# Nanobody mutations against a DUF2116 family Zn-ribbon protein

The target is a DUF2116 family Zn-ribbon domain-containing protein from unclassified Bacteroidota.

Target sequence: MKERKCLECSEVIYGRSDKKFCSDQCRNTFNNRTNSISNTYIRKVNYIIRKNRKILEESLENSEKDAIRINRKKLIDKGFNFDYYTNIYKTQNNKYYYFSYEYGFTKIDDEYYTVVLRREYLNE

Starting nanobody, numbered sequentially along the chain: QVQLVESGGGLVQAGASLRLSCAASGSSSGMYTLSVGWYRQAPGKQRELVAAIDGDGDSTNYADSVKGRFTISRDRAKNMVYLQMNSLKPEDTAVYYCNFEYYDRGRFRNSWGQGTQVTVSS

Folding the sequences together gives this model.
């Protein structure tokens, strides 16, 4: 017969089959730690997106048009993370612009990306 | 800001060909075309995308009903977009509209033309 164990302390649980914790104390400790882990992940993702934003901002420093074509290798060398962004804009031709806040990027081909600043996001 | 004028519509027989043109004007040095699309609207129906092309590259997209018959293309020097329509069918009868989707000094915007009528008789 397989014993059921508390999710926090691993002690054997007695009683109802849906019981997950041996005590209120273990439930509270588990929930508090779980919330801290989730907040740490959220902060990690926010840091990645802010770093991406800075990389895109720097790419546009000398652009008068608020847009520039940049080699993919330059983004990689700066540590750009292509998997994280705040939102997207989809063109009528199903081309996606991925934004880290007001700065966005889109793939042109395997070697080049376009970087844009979308000022309308800066309402305030 | 960008003004569009479509032309090339008309009355043709089924099986015929027609080429629509869309001339864009009023662009500025800071403008950047994201994509161009051709749409159509038949009486009593909603406007639907027929064909689209990227502003930067040559990537295209077509509605299933027109694949293999219609071709979208650009002449960037003349600021023109074309829709070559081959093997026309009565169900292609509609008003055809051009839409430029563009980036202008931090804003993503769309401009529509007035439309051009295409009528295909059986």
């Amino acid at each position: 017969m397989k014993e059921r164990k508390c999710l926090e302390c691993s002690e054997v649980i007695y009683g109802r089959s849906d019981k997950k914790f041996c005590s209120d104390q273990c439930r509270n400790t588990f929930n508090n730690r779980t919330n801290s882990i989730s907040n740490t992940y959220i902060r990690k993702v926010n840091y990645i997106i802010r770093k991406n934003r800075k990389i895109l901002e720097e790419s546009l420093e000398n652009s008068e048009k608020d847009a520039i074509r940049i080699n993919r290798k330059k983004l990689i060398d700066k540590g750009f993370n292509f998997d994280y962004y705040t939102n997207i804009y989809k063109t009528q031709n199903n081309k996606y612009y991925y934004f880290s806040y007001e700065y966005g990027f889109t793939k042109i081909d395997d070697e080049y990306y376009t970087v844009v600043l979308r000022r309308e996001y800066l309402n305030e | 800001q960008v003004q569009l004028v479509e032309s090339g519509g008309g009355l043709v027989q089924a099986g015929a060909s027609l080429r629509l043109s869309c001339a864009a004007s009023g662009s500025s040095s800071g403008m950047y075309t994201l994509s161009v699309g051709w749409y159509r609207q038949a009486p009593g129906k909603q406007r639907e995308l027929v064909a689209a092309i990227d502003g930067d590259g040559d990537s295209t997209n077509y509605a299933d009903s027109v694949k293999g018959r219609f071709t979208i293309s650009r002449d960037r020097a003349k600021n023109m977009v074309y829709l070559q329509m081959n093997s026309l069918k009565p169900e292609d009868t509609a008003v055809y509209y051009c839409n430029f989707e563009y980036y202008d000094r931090g804003r993503f915007r769309n401009s529509w033309g007035q439309g051009t009528q295409v009528t295909v008789s059986s």

All structures and binding outcomes here come from computation, not measurement.

1. I53V+E101Y is predicted to bind far more weakly than the starting design, which remains the baseline. The binder's E101, in CDR3, lies against target Y89, T91 and Q92, hydrogen bonding to Y89 and the Q92 backbone, while I53 in CDR2 only grazes target N93. The mutant cannot be placed reliably. Exchanging a well-connected carboxylate for a bulky ring is the likelier cause, though the mutations are not tested separately.

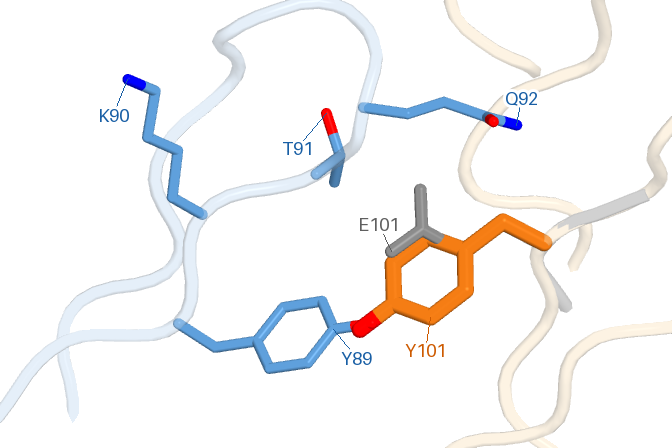
E101Y beside target Y89, T91 and Q92, with the mutant laid onto the earlier pose, the old side chain gray, the new one orange and target residues blue. Throughout, dashed lines are the polar contacts of just the one model drawn; the text goes by what most predictions agree on, which may be fewer bonds.

2. S35N+G106D is predicted to weaken binding greatly. In CDR1, S35 hydrogen bonds to target Q92 through both backbone and side chain, whereas N35 finds no lasting partner. In CDR3, D106 rests against target R118, R119 and E120 but gives up glycine's backbone pairing with R119. The nanobody shifts, and its Y39, A52 and D54 lose contacts with target Q92 and N93.

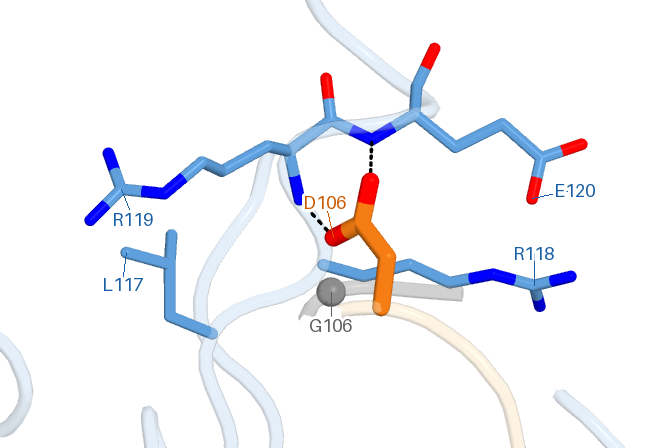
G106D beside target R118, R119 and E120.

3. S35N alone is also predicted to bind far more weakly, so it could account for the previous loss by itself. Asparagine merely brushes target Q92 and N93, and the binder's Y39, D54 and S59 lose their hydrogen bonds to that loop. Serine's small size probably lets the surrounding polar groups approach closely.

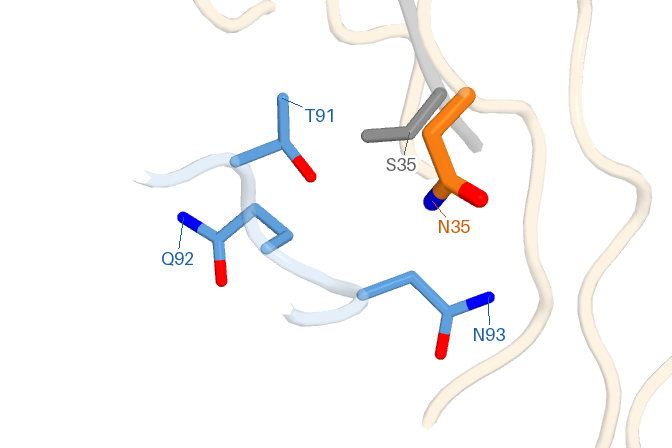
S35N beside target T91, Q92 and N93.

4. With L34Y+S35E, binding is predicted to weaken sharply. The baseline's L34 leans on target Y97, next to S35 and its bonds to target Q92. Both CDR1 replacements are larger, and one adds a charge. Crowding is plausible, but the model offers no dependable arrangement in which to check it.

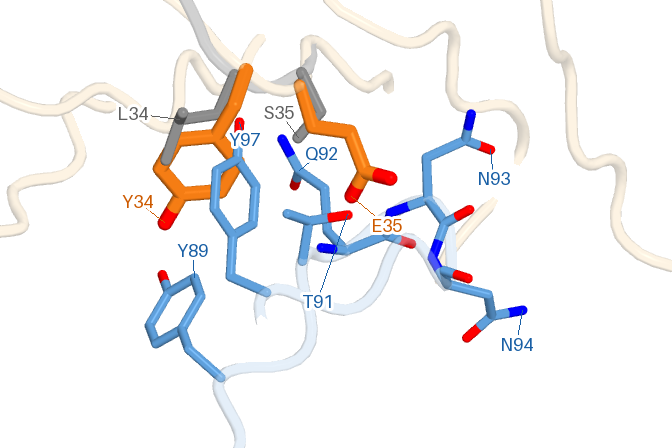
L34Y+S35E laid onto the earlier pose, near target Y89, Q92, N93 and Y97.

5. R107Y is predicted to strengthen binding and becomes the baseline. Arginine at this CDR3 position lies against target E120. Tyrosine keeps that contact, extends it to R119 and hydrogen bonds to N123. Its broad ring and hydroxyl seem to repay the loss of a backbone bond between binder G106 and target E120.

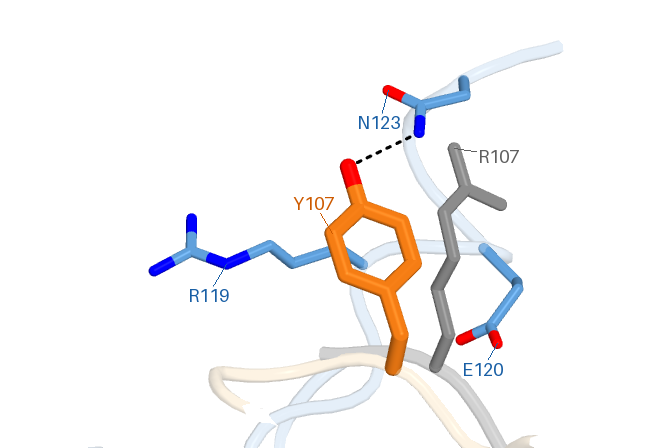
R107Y beside target R119, E120 and N123.

6. G106I leaves predicted binding about the same, and the baseline keeps glycine. The backbone hydrogen bond at this position moves from target R119 to E120. Binder Y32 and L34 gain contacts with target tyrosines, while binder Y103 and Y107 lose some of theirs. Since position 106 works through its main chain here, the added side chain may matter little.

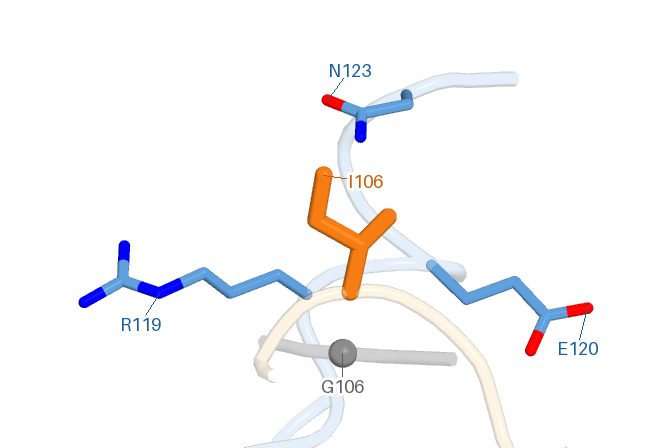
G106I near target R119, E120 and N123, with the old binder laid onto the new pose.

7. D56L is predicted to bind about as tightly as the baseline and is not kept. In the baseline, D56 of CDR2 forms salt bridges with target R69 and K95, while leucine only skims T114. The binder's D54 takes over the bridge to K95 and its F108 gains contact with target Y97, which may offset the loss.

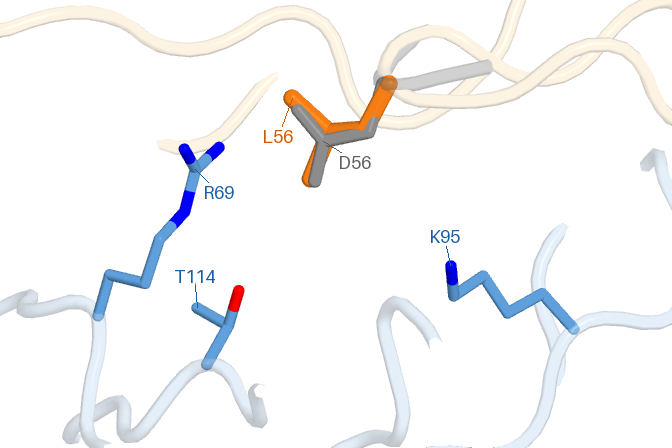
D56L near target R69, K95 and T114.

8. G37N+R105D is predicted to weaken binding substantially. Glycine 37 of the binder hardly reaches target Q92, but asparagine presses against it, and binder S35 and N99 lose hydrogen bonds to that residue. In CDR3, D105 keeps the backbone bond to target R119 but brings a negative charge near target D66. Crowding, repulsion or both could be responsible.

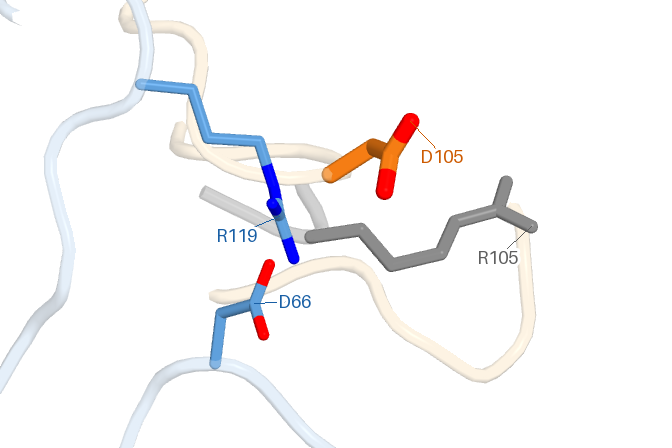
R105D beside target D66 and R119.

9. Y107R+F108W is predicted to bind more weakly. Restoring arginine removes the contacts with target R119 and N123 and leaves little with E120. Tryptophan occupies the CDR3 phenylalanine's place against target Y89, F99, V116 and R118, adding a hydrogen bond to the L117 backbone. Undoing the gain of mutant 5 may explain the result, so tryptophan's own effect is unclear.

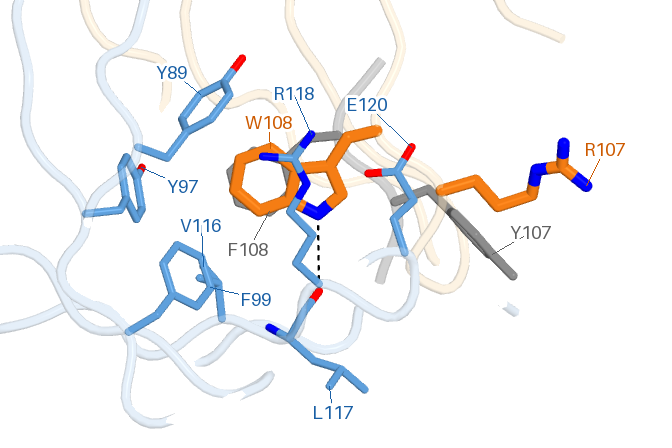
Y107R+F108W among target Y89, F99, V116, L117, R118 and E120.

10. D58R+Y103L is predicted to bind more tightly, and both mutations enter the baseline. D58 in CDR2 has no consistent partner, whereas arginine forms salt bridges with target D109 and E111 and lies against Y112. In CDR3, leucine stays against target D66 and V116 but lacks tyrosine's hydrogen bonds to the D66 and L117 backbones. The nanobody repositions: its Y32 moves to target K65 and I68, its Y39 bonds to N93, and its S35 releases Q92. Matching an acidic patch is an appealing explanation, but neither mutation is isolated.

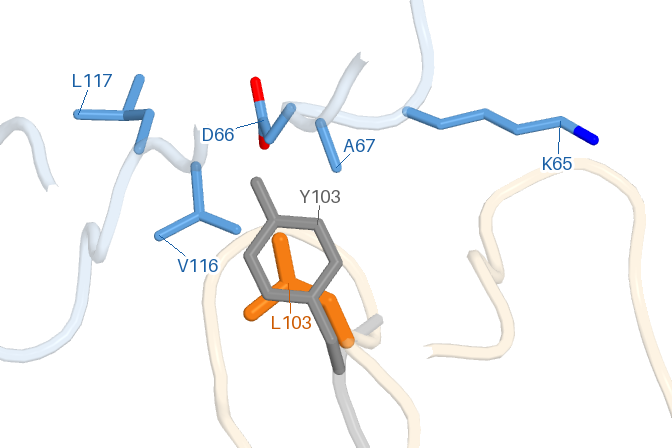
Y103L beside target D66, A67, V116 and L117.

11. Y32F makes no appreciable difference to predicted binding, so tyrosine stays. Either CDR1 ring rests against target K65, A67 and I68. In this pose the hydroxyl appears dispensable.

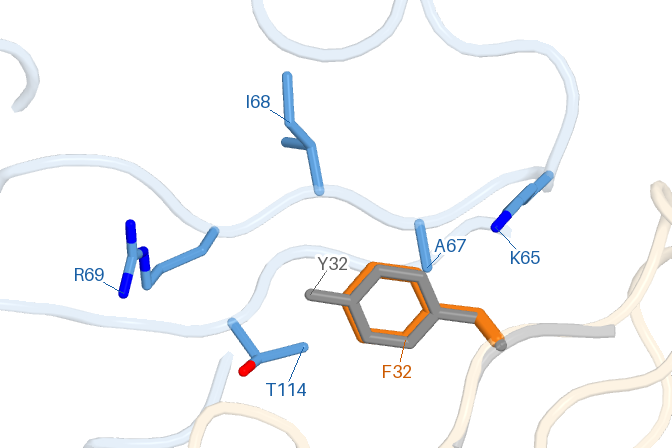
Y32F beside target K65, A67 and I68.

12. F108S is predicted to weaken binding. The phenylalanine nestles among target Y89, T91, Y97, F99, V116 and R118, a largely aromatic and nonpolar surface. Serine hydrogen bonds to target R118 and E120 but leaves that surface uncovered. The new polar bonds apparently cannot replace the burial of a ring.

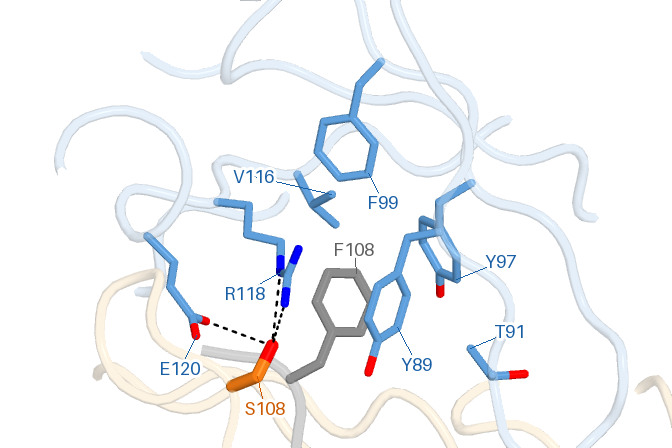
F108S among target Y89, Y97, F99, V116, R118 and E120.

13. G30S+Y107R is predicted to strengthen binding and is carried forward. In CDR1, serine has as little contact with target K65 as glycine did. R107 gives up tyrosine's contact with target R119, stays against E120 and hydrogen bonds to the E124 backbone, while framework W112 meets target Q92. Tyrosine was favored in mutant 5, so the preference at 107 may depend on the pose adopted since mutant 10. The serine could also contribute, though its contacts do not show how.

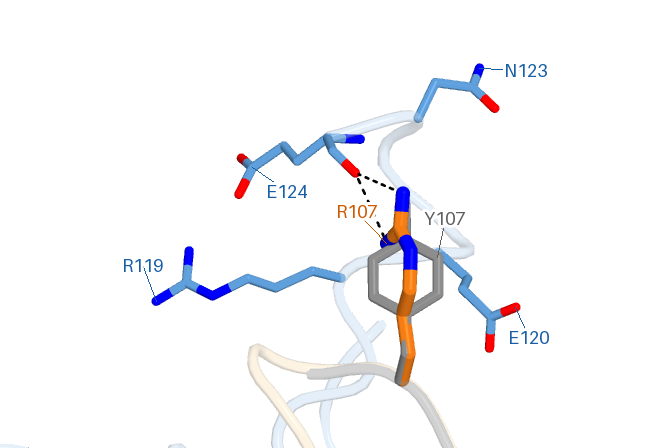
Y107R beside target R119, E120, N123 and E124.

14. For S35D+D56E, the prediction is weaker binding. Aspartate trades S35's hydrogen bond to target N93 for a salt bridge with K95, and E56 preserves the bridge to target R69. However, binder E101 loses its hold on N93. An extra charge pair may be poor compensation for disturbing the network around that residue.

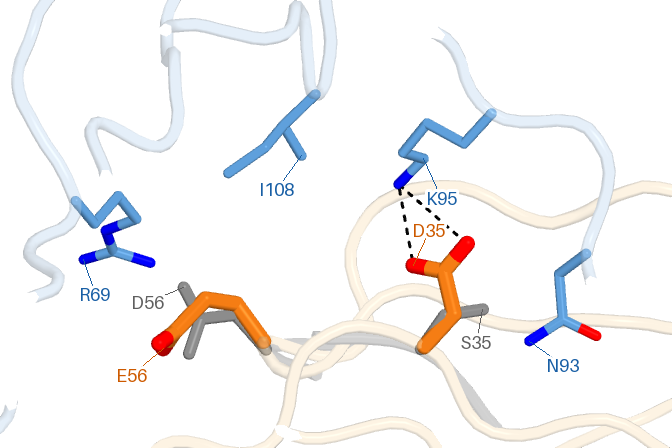
S35D+D56E near target R69, N93 and K95.

15. Y32K+D54L is predicted to bind much more weakly. K32 keeps contact with target K65 and A67 but not I68, and sets a positive charge beside a lysine. L54 touches target I108 as aspartate did. Farther away, binder S35 and Y39 lose hydrogen bonds to the Q92–N93 loop. Losing the ring at 32 may matter, but the two effects cannot be separated.

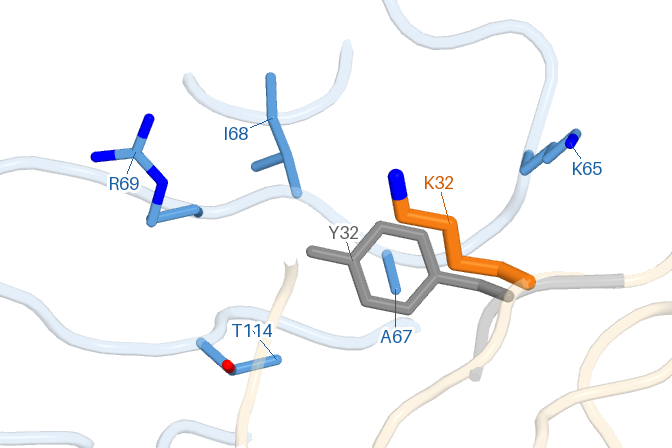
Y32K beside target K65, A67 and I68.

16. L34F+R58Y is predicted to weaken binding markedly. F34 extends leucine's contact with target Y97 to Y89 and T91, but Y58 keeps none of arginine's contacts with target I108, D109, E111 and Y112. The nanobody moves, and its S35 lets go of target N93. This fits an anchoring role for R58, although the larger residue at 34 could also displace the binder.

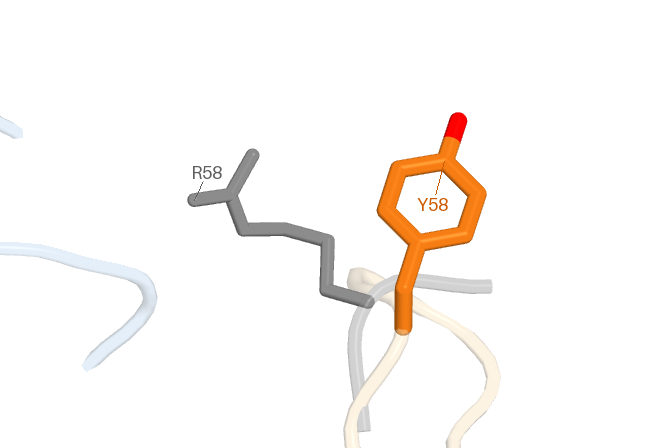
R58Y with the old binder laid onto the new pose and no target residue near enough to draw.

17. G37R is predicted to bind far more weakly. Glycine sits at the edge of contact with target N93, whereas arginine hydrogen bonds to it and to the Q92 backbone. Yet the binder is displaced, its S35 losing target N93 and its Y32 leaving K65 and I68. Taken with mutant 8, this suggests that glycine's value is the room it leaves for the target loop.

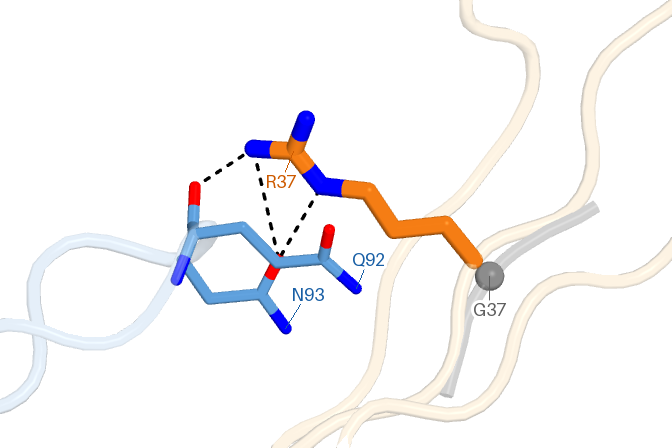
G37R beside target Q92 and N93, with the old binder laid onto the new pose.

18. D56S+F108Y is predicted to weaken binding severely. Serine drops the salt bridge to target R69. Y108 hydrogen bonds to target Y89 and the L117 backbone but loses T91, Y97 and F99, and the nanobody binds in a different orientation. The hydroxyl may suit that nonpolar surface poorly. However, D56 was dispensable only in the earlier pose, so its removal may count too.

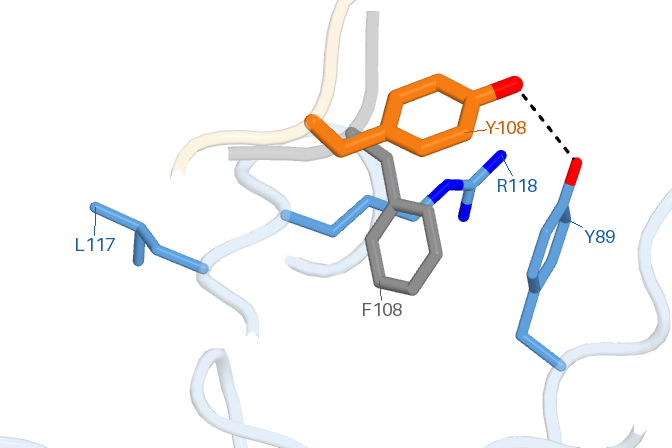
F108Y beside target Y89, L117 and R118, with the old binder laid onto the new pose.

The best design is mutant 13, which is predicted to bind far more tightly than the start and has a confidently modelled interface. It carries G30S+D58R+Y103L, with position 107 back to its original arginine.

Final sequence: QVQLVESGGGLVQAGASLRLSCAASGSSSSMYTLSVGWYRQAPGKQRELVAAIDGDGRSTNYADSVKGRFTISRDRAKNMVYLQMNSLKPEDTAVYYCNFEYLDRGRFRNSWGQGTQVTVSS

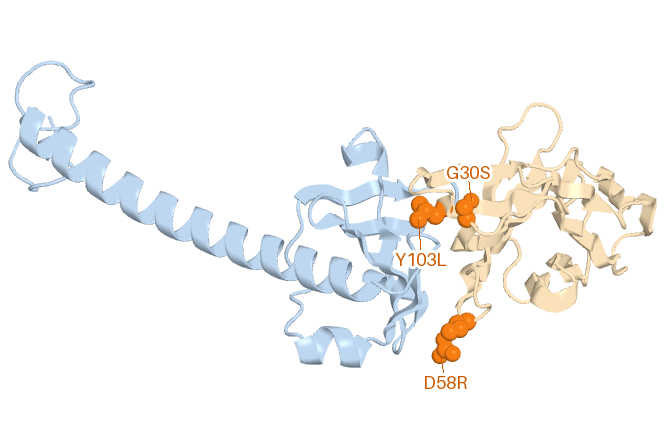
The final complex, with the target pale blue, the binder pale orange and side chains that differ from the start as orange spheres.

The predictions favor a binder that covers the target's Y89, Y97 and F99 with a nonpolar ring, supplied by F108 with L34 alongside. Serine at 108 is predicted to weaken binding, and neither mutant with a larger ring there improves on phenylalanine. Target K65, A67 and I68 accept tyrosine or phenylalanine at binder position 32, while L103 is enough to meet target D66 and V116.

The target's Q92–N93 loop appears to want closely fitted hydrogen bonding, from binder S35, Y39, N99 and E101, with G37 leaving space. Every mutant that enlarges position 35 or 37 is predicted to bind more weakly, even when the new side chain makes bonds of its own.

Around these sites, the predictions favor complementary charge: R58 toward target D109 and E111, and, less certainly, D56 toward target R69. An acidic residue near target D66 is probably best avoided. Binder positions 106 and 107 meet target R119 and E120 and are more adaptable, with the preferred side chain apparently depending on how the rest of the nanobody sits.